Student: The target is a peptidase A2 domain-containing protein from unclassified Candidatus Omnitrophota, possibly just one domain of it.

Target sequence: MTLLRIPYCQISTSQLPFQKHKNLPFLKVGLQNHNSQAVKLVAFIDTGAQWCLFSKSYAKILGIHDYKSGVPILISGIGGNVPQNTAYFHDLTLAIFNDQKHPNYKDAVKIDTKVGFLEKDIGVAGILGVYGFLDHFKFIANIPQQYFEIEYLF

Starting nanobody, numbered sequentially like the target: QVQLVESGGGLVQAGGSLRLSCAASGFTSSPKSMAWYRQAPGKEREWVAAIQVISGSTRYADSVKGRFTISRDNAKNTVYLQMNSLKPEDTAVYYCNVRAFSLDTGYENYWGQGTQVTVSA

The predicted pose of the binder on its target:
Amino acid sequence: MTLLRIPYCQISTSQLPFQKHKNLPFLKVGLQNHNSQAVKLVAFIDTGAQWCLFSKSYAKILGIHDYKSGVPILISGIGGNVPQNTAYFHDLTLAIFNDQKHPNYKDAVKIDTKVGFLEKDIGVAGILGVYGFLDHFKFIANIPQQYFEIEYLF
Amino acid sequence: QVQLVESGGGLVQAGGSLRLSCAASGFTSSPKSMAWYRQAPGKEREWVAAIQVISGSTRYADSVKGRFTISRDNAKNTVYLQMNSLKPEDTAVYYCNVRAFSLDTGYENYWGQGTQVTVSA
């Protein structure tokens, strides 16, 4: 089982939908459909999120004609006035690349799971939450040294 | 009601082979991964092998890689562990594990009762 040490990512938002100067644990991952459609994306690890959630724009790339064909779940925001969002859940494979610089599906850790496509965009490509990611990995945050580590325990 | 029933354990000489089976029944949600774990007396339960149902991806602990093969029956919720070139160090109770995703309750872990594998020198 391979331990990965990954630097925290500081991202300028001038070219991306992310906020400027974020120190977030970003991880390059793949989503795969059983029919061989796949996409690579950069998602952030969120220990406060229950679900793995992704931009709806990836559904068509993955051969999912209508992202709303998935099972709908209301995703509640923090605070009473935060607008609700709906995620539509589909069976997909989450691929975690052993080499973050040169991603390769052949040696990736693959987890068959359910992921949600969000009706309303949230400014990131994806969120890696408890179910389907953190429940398969030991996650160590080292903010003083500006890296995190993940280790597949399954 | 979910049930996991292991079978195929027994006593075998070093260098021999065994095939473990785990029959899964009673799932209302699709199983997403199936795995084998083992526990020797006085030791923590350790992961041995896993298979992802949709992708078909398999993974093995380093101690069994090349000797053990996990597979499943494409018509049944049954997972197998073919154990070849067995060593005395493989002696343990082998447990079937199924992790199933439920949107109502999240991931659910199910464990079998275990089957004894004893490898004599």

Tutor: All structures and binding effects here come from computation, not measurement.

Student: The first step is L103I, in the binder's CDR3. What does the leucine touch?

Tutor: It nestles against the target's Trp51, Val71, Phe89 and Lys114. With isoleucine, computed binding goes down and the model cannot place the binder reliably. Branching closer to the backbone may suit this largely hydrophobic patch less well. The starting design remains our template, the best so far, on which each step builds.

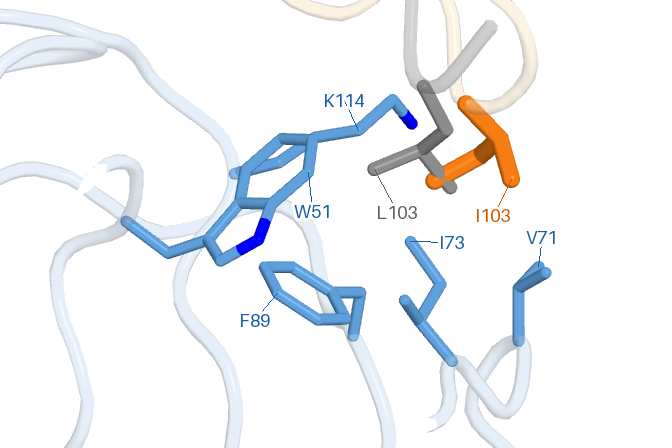
L103I near target Trp51, Val71, Ile73, Phe89 and Lys114, with the old side chain gray, the new one orange and the target blue. These views use one predicted model apiece and draw its polar contacts as dashes; the description keeps to bonds found in a majority of the models.

Student: What about G106R, in the same loop?

Tutor: The glycine only grazes target Tyr131. Predicted affinity is lower, and the binding position becomes uncertain. Perhaps arginine lacks room, or the loop needs glycine's flexibility. Gly106 stays.

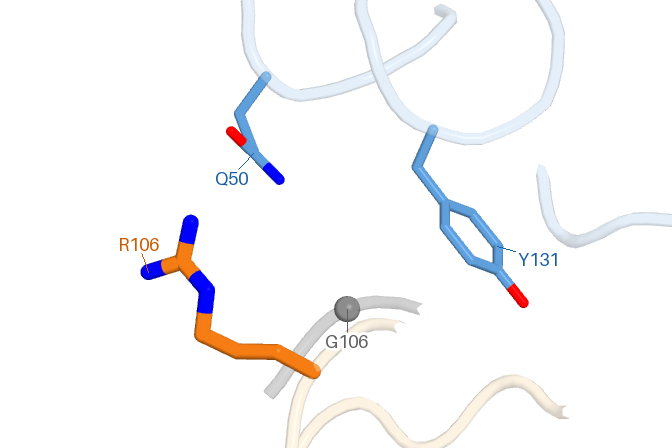
G106R beside target Gln50 and Tyr131.

Student: And S30D, in CDR1?

Tutor: The serine has no lasting contact with the target. Aspartate is predicted to boost binding. It lies against target Lys114 and forms a salt bridge, which probably outweighs having the target's negative Asp91 nearby. S30D enters the template.

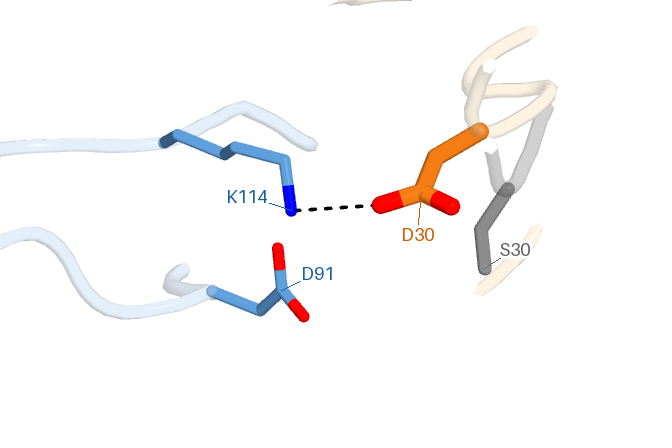
S30D with target Asp91 and Lys114.

Student: Next come V53T, S102D and Y107R together.

Tutor: In CDR2, Val53 hydrogen-bonds through its backbone to target Asp112. Ser102 has no steady partner, while Tyr107 bonds to the target's Asp112 backbone and touches Gly132 and His136. The variant scores far below the template, with no trustworthy arrangement. This step cannot single out a cause, and none of the three is kept.

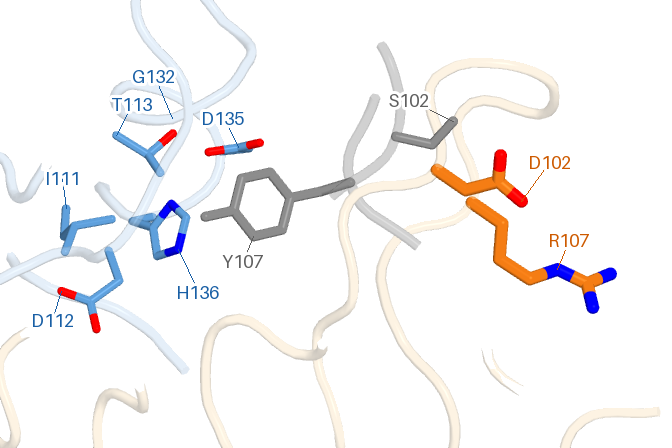
Y107R and S102D, overlaid on the earlier pose, with target Asp112, Gly132, Asp135 and His136.

Student: Suppose Y107R comes with K32M and I54L instead?

Tutor: Binder Lys32 forms a salt bridge with target Asp91 and touches Asp112 and Thr113, but sits near the like-charged Lys114. Ile54 rests on target Asp112 and bonds to it through the backbone. This time computed binding goes up, and all three carry forward.

Met32 lies along the target's Asp112, Thr113 and Lys114, giving up the salt bridge but removing the repulsion. Leu54 keeps the backbone bond and also reaches target Asp91. Arg107 trades the tyrosine's contacts for a salt bridge and a hydrogen bond with target Asp135. Better charge matching is a plausible reason, though the credit cannot be divided.

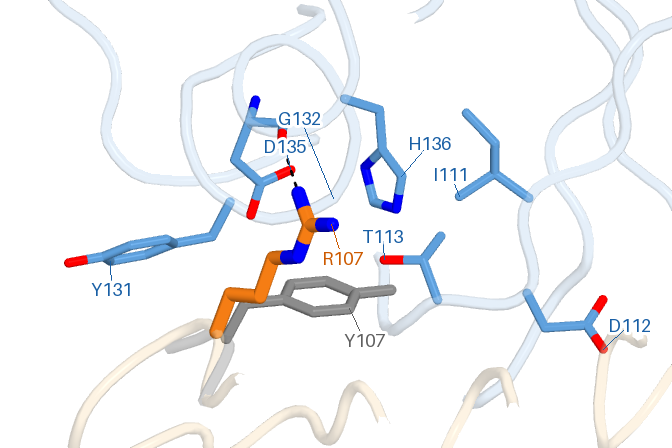
Y107R among target Asp112, Tyr131, Gly132, Asp135 and His136.

Student: How do L54F, S55Y and F101P fare?

Tutor: Leu54 touches target Asp91 and Asp112, and Ser55 touches Thr93 and bonds to Asp112 through both backbone and side chain. In CDR3, Phe101 meets the target's Trp51, Lys114 and Tyr131. Predicted affinity is far lower, and no dependable complex emerges. Two rings may crowd CDR2, or proline may distort CDR3. The template stands.

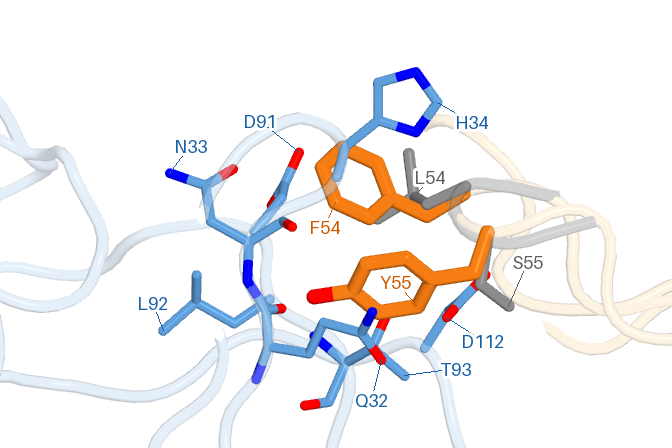
L54F and S55Y, overlaid on the earlier pose, near target His34, Asp91, Thr93 and Asp112.

Student: What happens with Q52N, R59W and F101S?

Tutor: Besides Phe101, this replaces Gln52, which bonds to the target's Asp112 backbone, and Arg59, which leans on target Tyr152 and Phe154. The set is expected to hurt greatly and is dropped. With the docking unresolved, I can only suggest that asparagine is too short, tryptophan too bulky or serine too small and polar.

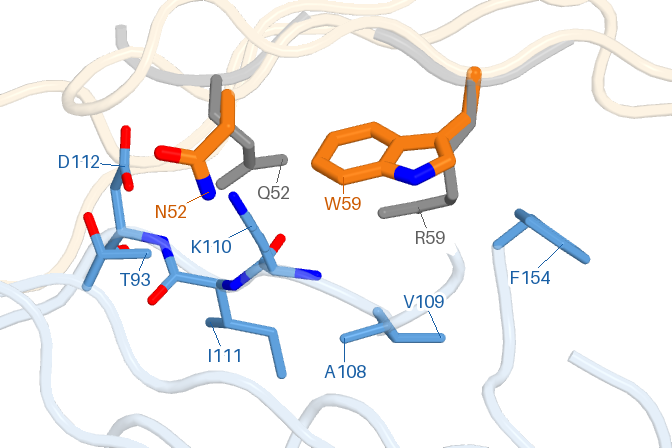
R59W and Q52N, overlaid on the earlier pose, near target Val109, Lys110, Asp112 and Phe154.

Student: Then M32R, S57Q and F101W?

Tutor: Met32 covers target residues 112 to 114, Ser57 touches target Lys110, and Phe101 still sits by target Trp51. Computed binding goes down sharply, leaving the placement in doubt. Arginine would return positive charge near target Lys114, and tryptophan may be oversized, but neither effect is isolated. We keep the template.

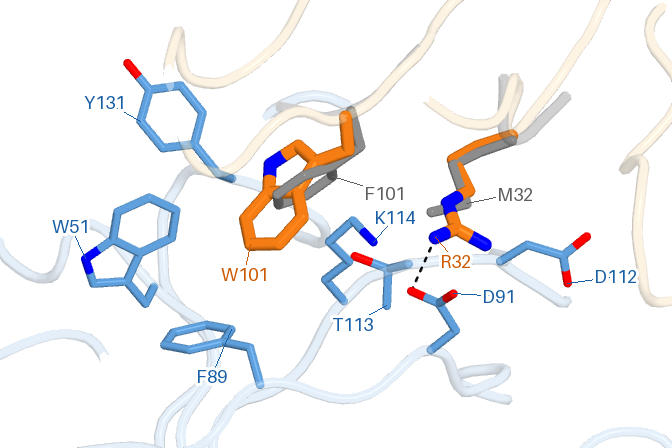
F101W and M32R with target Trp51, Asp112, Thr113, Lys114 and Tyr131.

Student: The next step combines R99V, L103W and G106F.

Tutor: Arg99 brushes target His136 and Phe154, and Gly106 skims Tyr131. Leu103 fills its patch on the target, which now includes Ile73. The combination scores far below the template and finds no convincing fit, so it is set aside. Two big rings could overfill the space around CDR3.

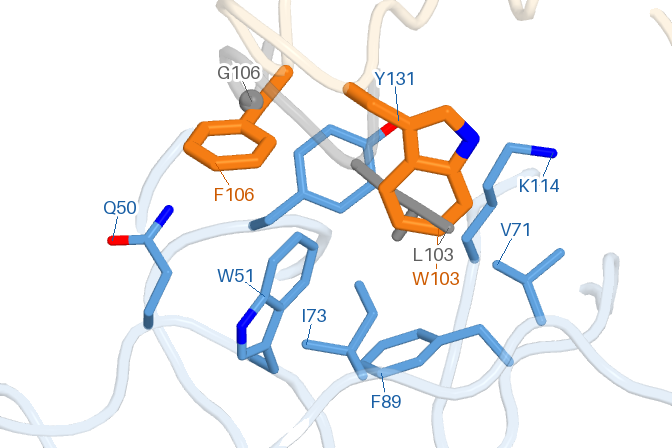
L103W and G106F near target Trp51, Val71, Ile73, Phe89 and Tyr131.

Student: What about D30Y, F101L and L103I?

Tutor: Asp30 holds the salt bridge to target Lys114, a residue that Phe101 and Leu103 also touch, along with Trp51. The trio is predicted to diminish binding and is not kept. Tyr30 loses the bridge and hardly reaches target Asp91. On the target, Leu101 gains Thr113 but loses Trp51, and Ile103 loses Val71. The missing bridge and the isoleucine, already unfavorable alone, are reasonable suspects.

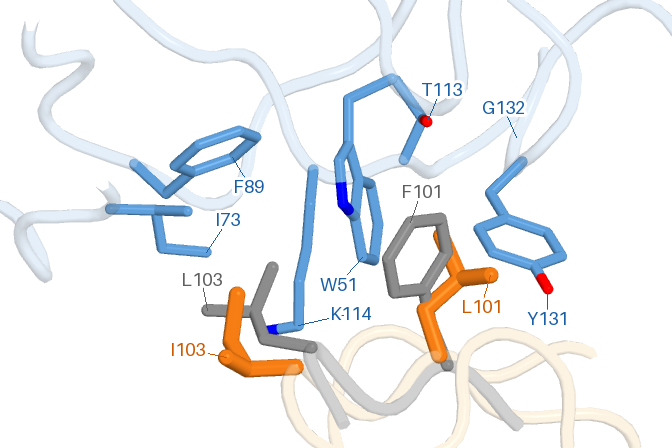
L103I and F101L with target Trp51, Ile73, Phe89, Thr113, Lys114 and Tyr131.

Student: And F101L alongside L54E and T105I?

Tutor: Phe101 has the same neighbors as before, Leu54 lies against target Asp91 and Asp112, and Thr105 makes glancing contact with target Tyr131. Predicted affinity is much lower, without a credible pose, so the template holds. A glutamate beside two aspartates could well be repelled.

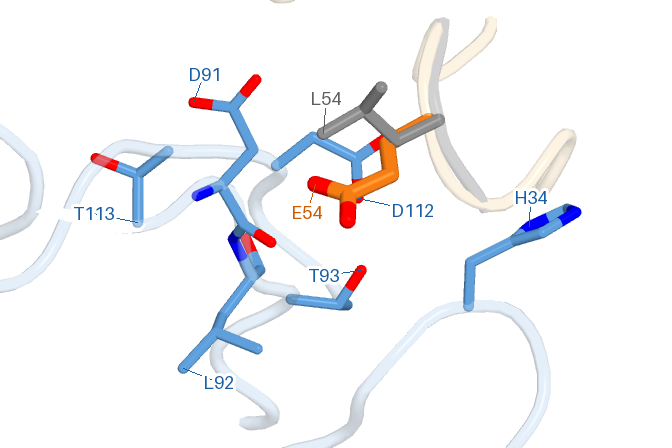
L54E, overlaid on the earlier pose, near target His34, Asp91 and Asp112.

Student: What does F101L do by itself?

Tutor: The ring it replaces contacts target Trp51, Lys114 and Tyr131. This variant scores above the template and takes its place. Leucine keeps all three contacts and adds target Thr113 and Gly132. Binder Arg107 gains contact with target Tyr131, though it loses its bond to the Asp135 backbone. A smaller, still hydrophobic side chain seems to settle in better, so the other changes probably caused the last two declines.

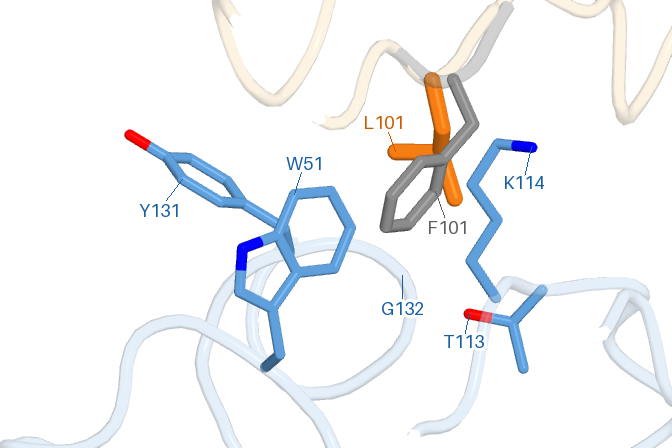
F101L among target Trp51, Thr113, Lys114, Tyr131 and Gly132.

Student: From there, what about L101E, S102K and G106Y?

Tutor: Leu101 has those five partners, while Ser102 and Gly106 just skirt target Trp51, the glycine also Tyr131. Computed binding goes down steeply, and the model settles on no clear complex. Burying a charge at 101 is likely costly, though the other two may contribute. All are discarded.

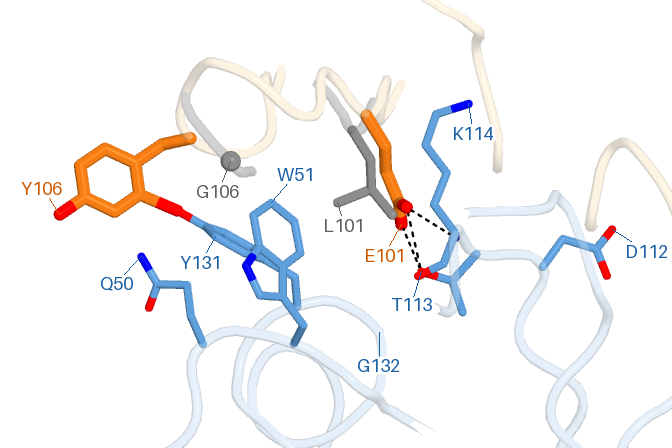
L101E and G106Y near target Trp51, Thr113, Lys114, Tyr131 and Gly132.

Student: And S102D alone?

Tutor: The serine has only that faint contact with target Trp51. Even so, aspartate is expected to hurt badly, and Ser102 stays. Asp102 finds no stable partner, while binder Asp30 loses its salt bridge to target Lys114. The effect may be indirect, as the local contacts do not explain it. This change could also account for the poor showing of the earlier trio that contained it.

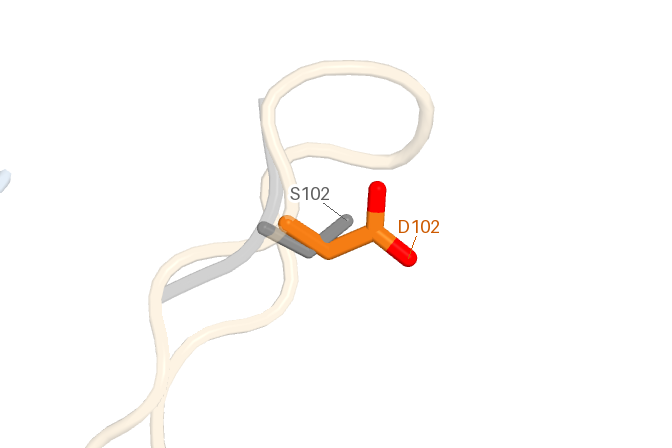
S102D, with no target residue close enough to draw.

Student: Next are D30E, L54W and T105G.

Tutor: Asp30 pairs with target Lys114. Leu54 touches target Asp91 and Asp112, with backbone bonds to His34 and Asp112, and Thr105 has no regular contact. The result scores far below the template, its orientation undetermined. Tryptophan may crowd the backbone bonds, or glutamate may misplace the charge. Nothing carries forward.

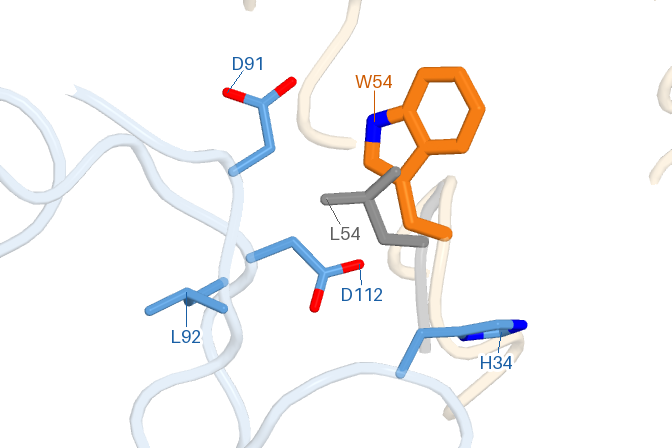
L54W, overlaid on the earlier pose, with target His34, Asp91, Leu92 and Asp112.

Student: What of S33A, in CDR1?

Tutor: Ser33 makes no consistent contact with the target. Predicted affinity is about the same. Alanine makes none either, so the hydroxyl seems to matter little. The template keeps serine.

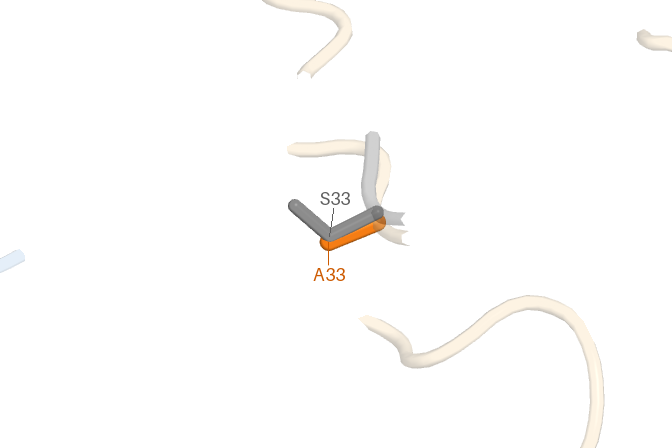
S33A, with no target residue near enough to show.

Student: How about D30V, G106D and R107H?

Tutor: Asp30 and Arg107 form salt bridges with target Lys114 and Asp135 respectively, and Gly106 lightly touches target Trp51 and Tyr131. The set is predicted to diminish binding severely, and yields no reliable structure. Valine cannot form a salt bridge and histidine is mostly uncharged, so both pairings are probably lost. The template is unchanged.

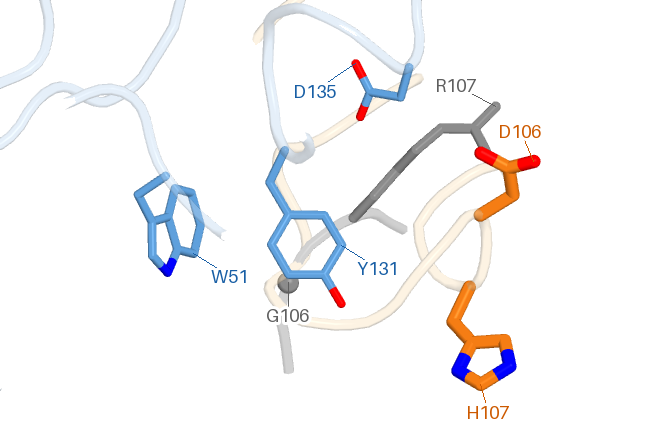
R107H and G106D, overlaid on the earlier pose, near target Trp51, Tyr131 and Asp135.

Student: And N109D, in CDR3?

Tutor: Asn109 has no settled partner on the target. Computed binding is essentially level. Aspartate also stays unengaged, and although binder contacts around target Phe154 shift, they bring no clear gain. Asn109 remains.

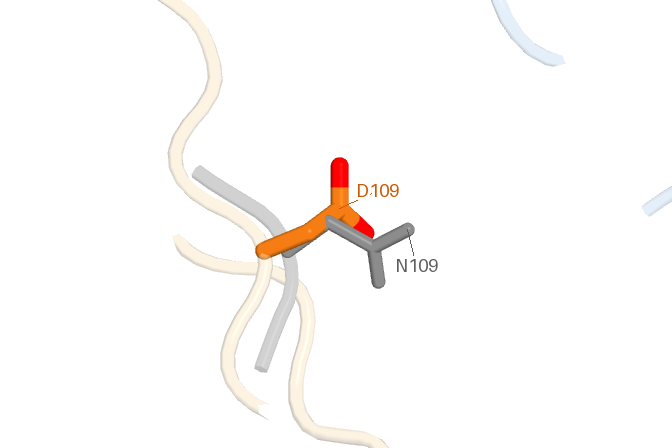
N109D, with no target residue within drawing range.

Student: Which design comes out best overall?

Tutor: The one carrying S30D, K32M, I54L, F101L and Y107R. It scores far above the start, with a confidently predicted interface.

Final sequence: QVQLVESGGGLVQAGGSLRLSCAASGFTSDPMSMAWYRQAPGKEREWVAAIQVLSGSTRYADSVKGRFTISRDNAKNTVYLQMNSLKPEDTAVYYCNVRALSLDTGRENYWGQGTQVTVSA

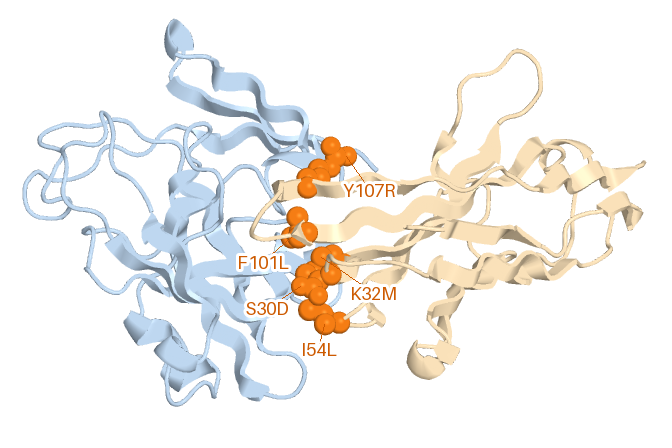
The final complex, with the target pale blue, the binder pale orange and the changed side chains as orange spheres.

Student: So what does this target want from a binder?

Tutor: The predictions favor leucines at binder positions 101 and 103, covering the target surface around Trp51, Phe89, Lys114 and Tyr131. They also favor matched charges, with Asp30 facing target Lys114 and Arg107 facing target Asp135, plus neutral Met32 and Leu54, though those two and Arg107 are supported only as a group. Binder residues 52 to 55 supply hydrogen bonds to target Asp112, framework Tyr37 and Trp47 hold target Phe154, and Arg59 rests on target Val109 and Tyr152.

The clearest things to avoid in the binder are isoleucine at 103, arginine at 106 and aspartate at 102, each unfavorable alone. Combinations that add bulky rings at 54, 101, 103 or 106, put acids at 54 or 101, or remove Asp30 also fare poorly in the predictions, though the blame there is less certain.